Scientist: The target is response regulator rcp1 from Rhodobacterales, possibly a single domain: MSSRDKVVYVIDDDRMDRKFAERIINRSQMFENLELFDGPLAAMQFIQDGGRPPELIFLDINMPPISGFEFLERYADQIQAMDPVPVVVIVSTTVNPADLERAAKFPLVKKFLCKPLSPDHLAEAASLLH

The starting minibinder is: SVDELNPEELLEEVKRLREEAKSADYENMDFKAFDIDLSEELVRMAEELKAGGNDPELSKKIKRNYKFIREFALPQ

Predicted complex (target, then binder):
Amino acid sequence: MSSRDKVVYVIDDDRMDRKFAERIINRSQMFENLELFDGPLAAMQFIQDGGRPPELIFLDINMPPISGFEFLERYADQIQAMDPVPVVVIVSTTVNPADLERAAKFPLVKKFLCKPLSPDHLAEAASLLH
Amino acid sequence: SVDELNPEELLEEVKRLREEAKSADYENMDFKAFDIDLSEELVRMAEELKAGGNDPELSKKIKRNYKFIREFALPQ
């Protein structure tokens, strides 16, 4: 069975990067339930307002005023309490050793990928879902 | 190679991409609208690059996204 019924969040403050992610995710037809947010607080507000929580999160790092790492630091307990626990995939324009090391400290983070998202990246992310 | 283009050449190249998206024969009209919108943002970014003195990070972002649209977005 595919991941089509899963809810995917894209959290990225860059409008063009959100649009590229949306374009690739929609073309893949792997996911029917996509939510786009320009920051992590908007995503948490959506959940608080009764929106469906995610099974998969593509999370950008460099987002003012709250970075992707700050989001994880602040909300990891709430995210880990979800059922099922979401898979977090960090996406970044560059992959540097310090960010990789920091990402590895969060059990929620299953992958660190370089933008733009590709069809292969989506297949990798989907394979992590149960 | 788009990687070798100066800001003026890059602007002309992304304008050409926009015209290709507008003229292409898409089966899915939502994808056509997405590709046009994406290419129009690239044109705005390339205009900023030309006006702003060739910021290397902006240049890289335009070139990366240009290659993505050419490779994965436009109909073949």

Structures and binding effects here are model predictions, so experiments might show otherwise.

Would the binder's L42R variant be preferred over the starting design?

Colleague: No, the start is predicted to bind far better. L42, on binder helix 2, rests against target M16, and with arginine no reliable complex emerges. A charge probably suits that greasy methionine poorly.

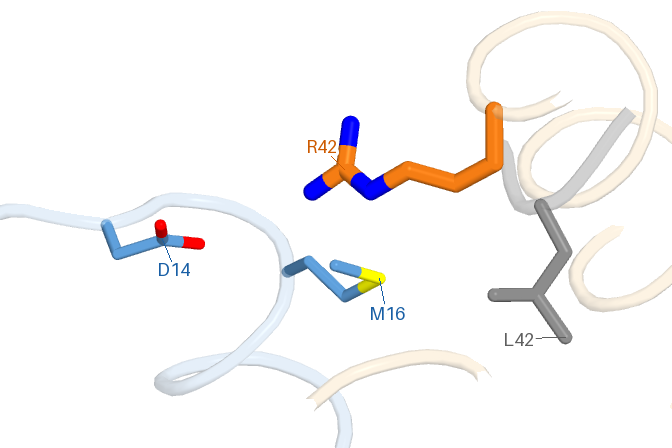
L42R beside target D14 and M16, with the old side chain gray, the new one orange and target residues blue. In every panel, a dashed line is a polar contact in that particular model; the text goes by what most predictions agree on, which may be fewer bonds.

Scientist: Assume D35E is introduced. Is binding predicted to drop?

Colleague: Yes, it's predicted to drop. Binder D35, also on helix 2, forms a salt bridge with target R23, whereas the variant has no dependable placement. Glutamate keeps the charge, so its extra length is the likely problem.

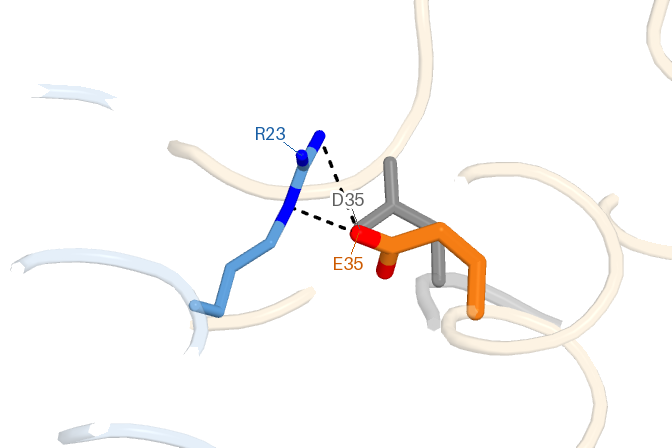
D35E beside target R23.

Scientist: Does binding rise after L38W?

Colleague: No, predicted binding falls. L38 lies on helix 2 against target K19 and F20. Tryptophan leaves the binding arrangement uncertain, perhaps because its double ring crowds a space that fits leucine.

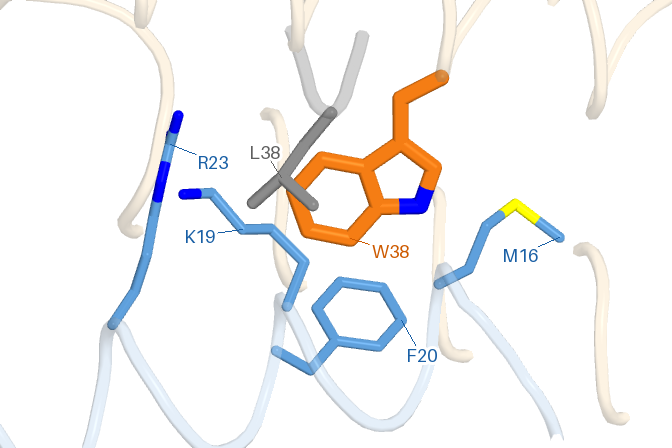
L38W with target M16, K19, F20 and R23.

Scientist: Consider F34Q+F72Y. Does it raise, lower or preserve binding?

Colleague: It raises predicted binding and becomes the working design. On helix 2, F34 leans on target E22 and R23, while Q34 hydrogen-bonds to R23. On helix 3, Y72 keeps phenylalanine's backbone hydrogen bond to target R27 and contact with P119, and adds I24. Binder F31 loses target R27. Better polar pairing or broader packing could explain the gain, but this round can't separate them.

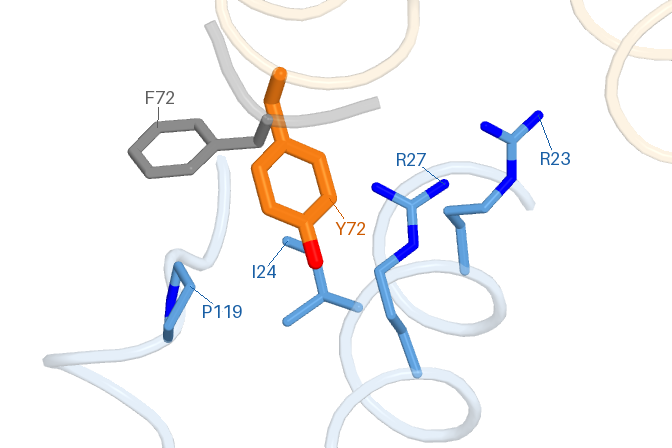
F72Y with target R23, I24, R27 and P119.

Scientist: If F68Y were made, would binding suffer?

Colleague: Yes, it's expected to suffer. F68, on helix 3, nestles among target F20, I24 and P116. Tyrosine keeps those contacts and adds a hydrogen bond to the F20 backbone. Burying its hydroxyl may cost more than that bond returns.

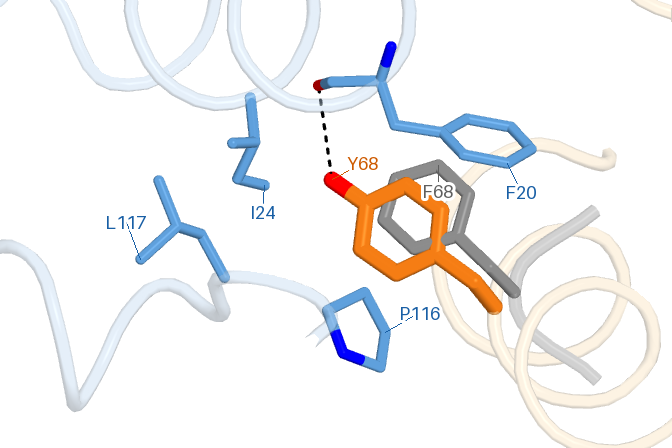
F68Y with target F20, I24, P116 and L117.

Scientist: Does D35Q+K61Q hurt or help?

Colleague: It hurts predicted binding badly. Binder D35 pairs with target R23, and K61 on helix 3 with target D14. Neutral glutamines can't form those salt bridges, and the variant finds no convincing fit. Either loss, or both, could be responsible.

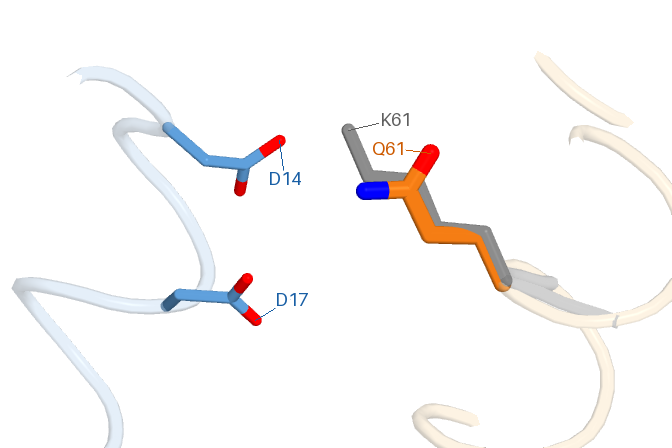
K61Q laid onto the earlier design's pose, with target D14 and D17.

Scientist: Would D35S be preferred over the working design?

Colleague: Yes, it's predicted to bind better, so it carries forward. Serine replaces the salt bridge to target R23 with a hydrogen bond. Binder F31 gains target N26 and R27, and binder Q34 bonds to the target's K19 backbone, though binder L42 leaves target M16. Given the glutamate and glutamine results, a short polar side chain may matter more here than charge.

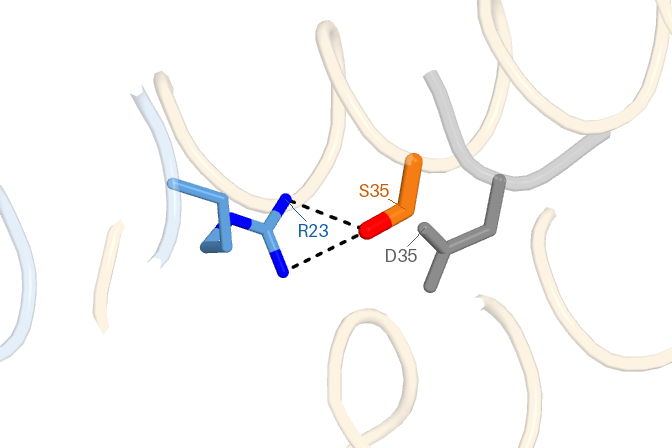
D35S beside target R23.

Scientist: Assume L38A+F68H is introduced. Is binding predicted to drop?

Colleague: Yes, the predicted drop is large, with no trustworthy complex. Binder L38 covers target M16, K19 and F20, and binder F68 covers target F20, I24 and P116. Alanine is smaller and histidine more polar, so together they probably weaken the hydrophobic center, in unknown shares.

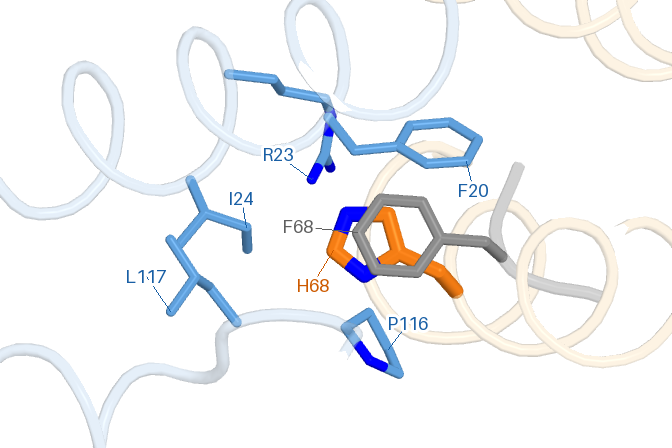
F68H with target F20, R23, I24, P116 and L117.

Scientist: Does binding rise after F68W+A73N?

Colleague: No, computed binding falls. W68 keeps target F20 and P116 and reaches D17 and K115, but gives up I24. Further along helix 3, A73 bonds to target R23 through its backbone, while N73 hydrogen-bonds to R23 and touches F20. Binder F31 loses target N26, and binder Q34 loses its bonds to target K19 and E22. The larger ring may shift the fit, though neither mutation is isolated.

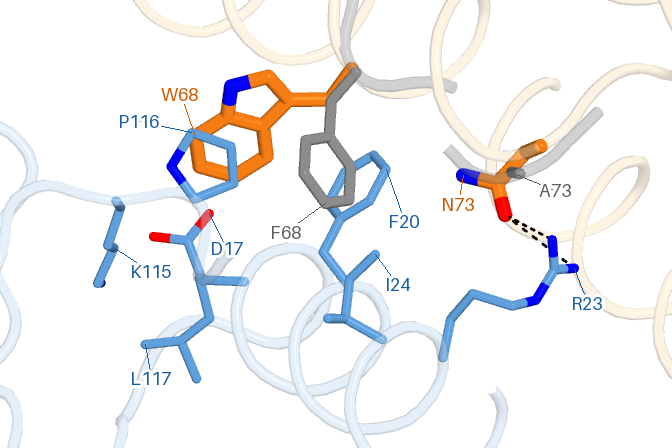
F68W+A73N with target D17, F20, R23, I24, K115, P116 and L117.

Scientist: Consider the reversion Q34F. Does it raise, lower or preserve binding?

Colleague: It lowers predicted binding sharply. Binder Q34 hydrogen-bonds to target E22, R23 and the K19 backbone. A phenylalanine ring can't do that, and the binder's placement becomes unreliable. The starting design accommodates F34, so the need for glutamine may depend on the accompanying S35 and Y72.

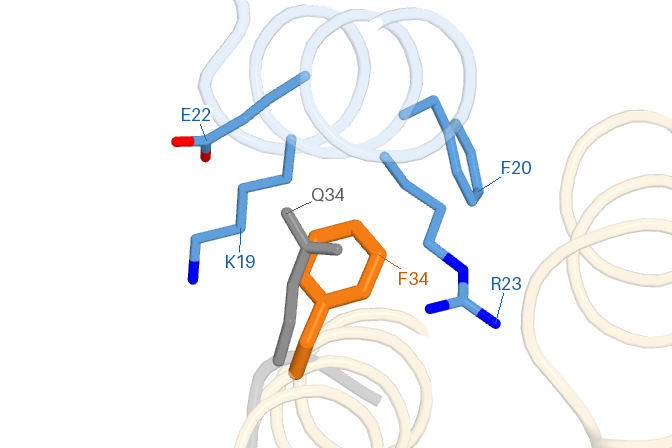
Q34F with target K19, F20, E22 and R23.

Scientist: If Q34E+N65G were made, would binding suffer?

Colleague: Yes, modelled binding suffers. E34 trades glutamine's hydrogen bonds for a salt bridge to target R23, but sits near the similarly charged E22. On helix 3, N65 lies against target M16 and F20, whereas glycine only grazes F20. Binder F68 gains target R23, but binder F31, D37 and I69 lose target N26, R15 and F20, respectively. Repulsion and lost packing are both plausible causes.

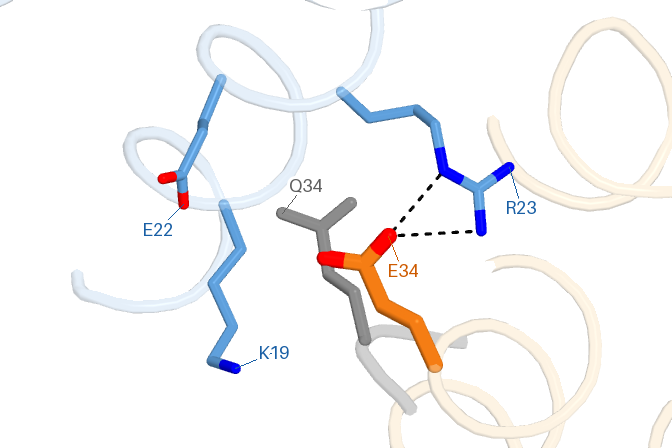
Q34E with target K19, E22 and R23.

Scientist: Say whether R64Y hurts or helps.

Colleague: It hurts greatly in the prediction. R64, on helix 3, makes a salt bridge with target D17, and tyrosine yields no clear binding arrangement. A rigid, neutral ring presumably can't replace that long, charged side chain.

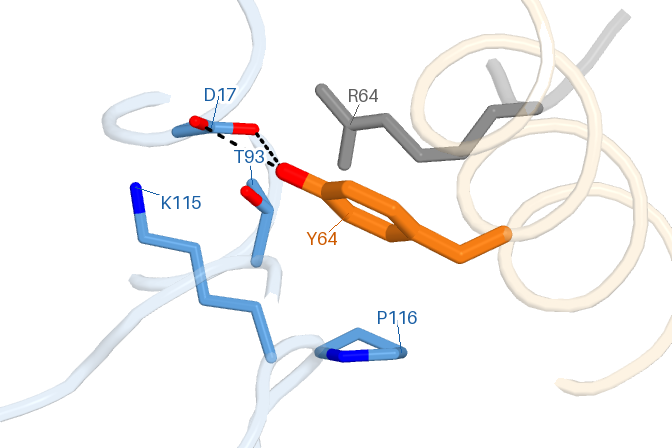
R64Y with target D17, T93, K115 and P116.

Scientist: Would D37N be preferred over the working design?

Colleague: No, the working design is predicted to bind far better. D37, on helix 2, forms a salt bridge with target R15, and the variant can't be placed with confidence. Asparagine is nearly the same size, which points to the charge as what matters.

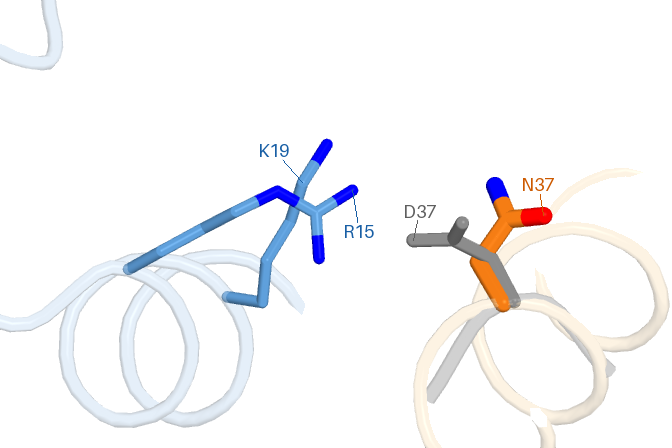
D37N laid onto the earlier design's pose, with target R15 and K19.

Scientist: Assume F31D is introduced. Is binding predicted to drop?

Colleague: No, it's predicted to stay about level, and the working design keeps F31. That helix 2 ring lies across target R23, N26 and R27. Aspartate retains the packing and backbone hydrogen bond with R23 and adds a salt bridge, but loses N26 and R27. Binder Q34 also loses its bond to target K19. The gains and losses seem to cancel.

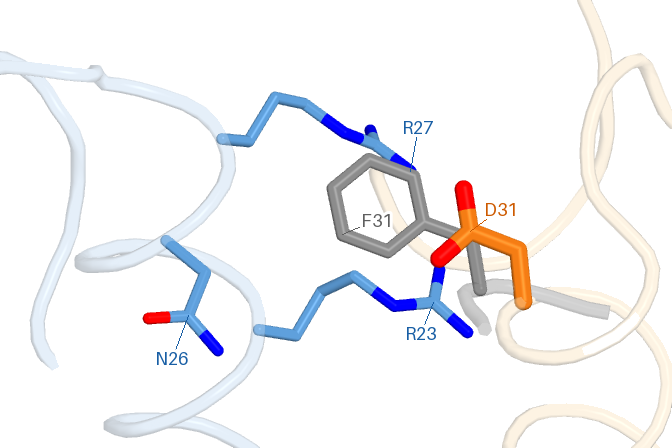
F31D with target R23, N26 and R27.

Scientist: Does binding rise after A73F?

Colleague: Yes, predicted binding rises greatly, and the mutation joins the working design. Where alanine offers a backbone hydrogen bond to target R23, phenylalanine presses against both F20 and R23, probably extending the hydrophobic center. Binder Y72 gains a backbone bond to target R23 and packing against R27, and binder R64 reaches target P116. That apparently outweighs binder F31 losing its bond to target R23 and its contacts with N26 and R27.

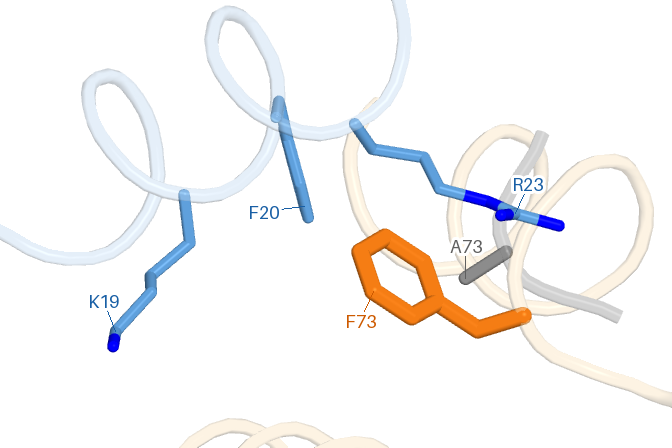
A73F with target K19, F20 and R23.

Scientist: Consider R64K. Does it raise, lower or preserve binding?

Colleague: It lowers predicted binding steeply. Binder R64 now rests on target P116, while lysine merely brushes T93, C114 and K115. Positive charge alone seems insufficient. Since tyrosine also fares poorly, arginine's reach and flat, charged tip may both count.

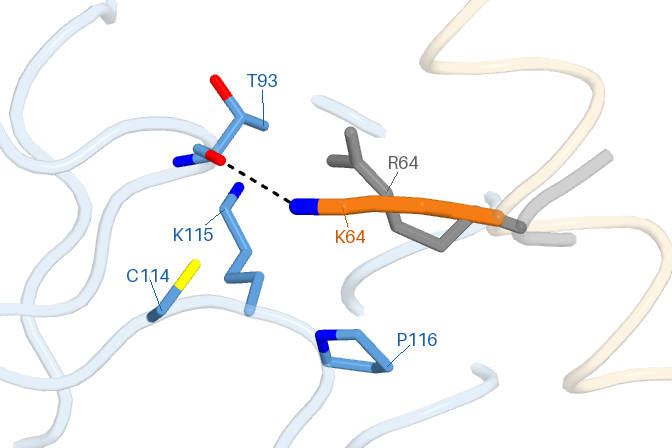
R64K with target T93, C114, K115 and P116.

Scientist: Which design comes out best overall?

Colleague: The one carrying F34Q+D35S+F72Y+A73F, predicted to bind far better than the start, with a confidently modelled interface: SVDELNPEELLEEVKRLREEAKSADYENMDFKAQSIDLSEELVRMAEELKAGGNDPELSKKIKRNYKFIREYFLPQ

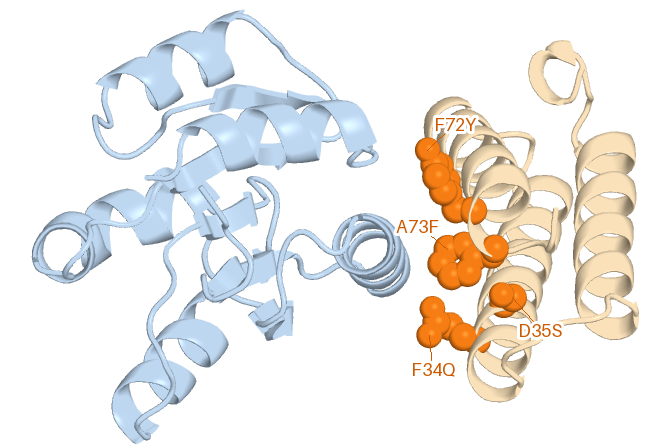
The final complex, with the target pale blue, the binder pale orange and side chains that differ from the start as orange spheres.

Scientist: So what does this target want from a binder?

Colleague: The predictions favor close packing over target M16, F20, I24, P116 and P119, supplied by binder L38, N65, F68, I69, Y72 and F73. Phenylalanine at 73 gives the clearest gain, while 38 prefers leucine to tryptophan and 68 prefers phenylalanine to tyrosine.

Around that patch, they favor acidic binder D37 and E41 facing target R15, binder K61 facing target D14, and arginine at 64, though E41 and I69 are never varied and K61 and N65 never alone. Near target R23, they favor glutamine at binder position 34 and a small serine at 35, although neither appears among the final contacts. Position 31 accepts either phenylalanine or aspartate.

The predictions argue against putting arginine at binder position 42, lengthening 35, neutralizing 37, or assuming that a similar side chain, such as lysine at 64, will do the same job.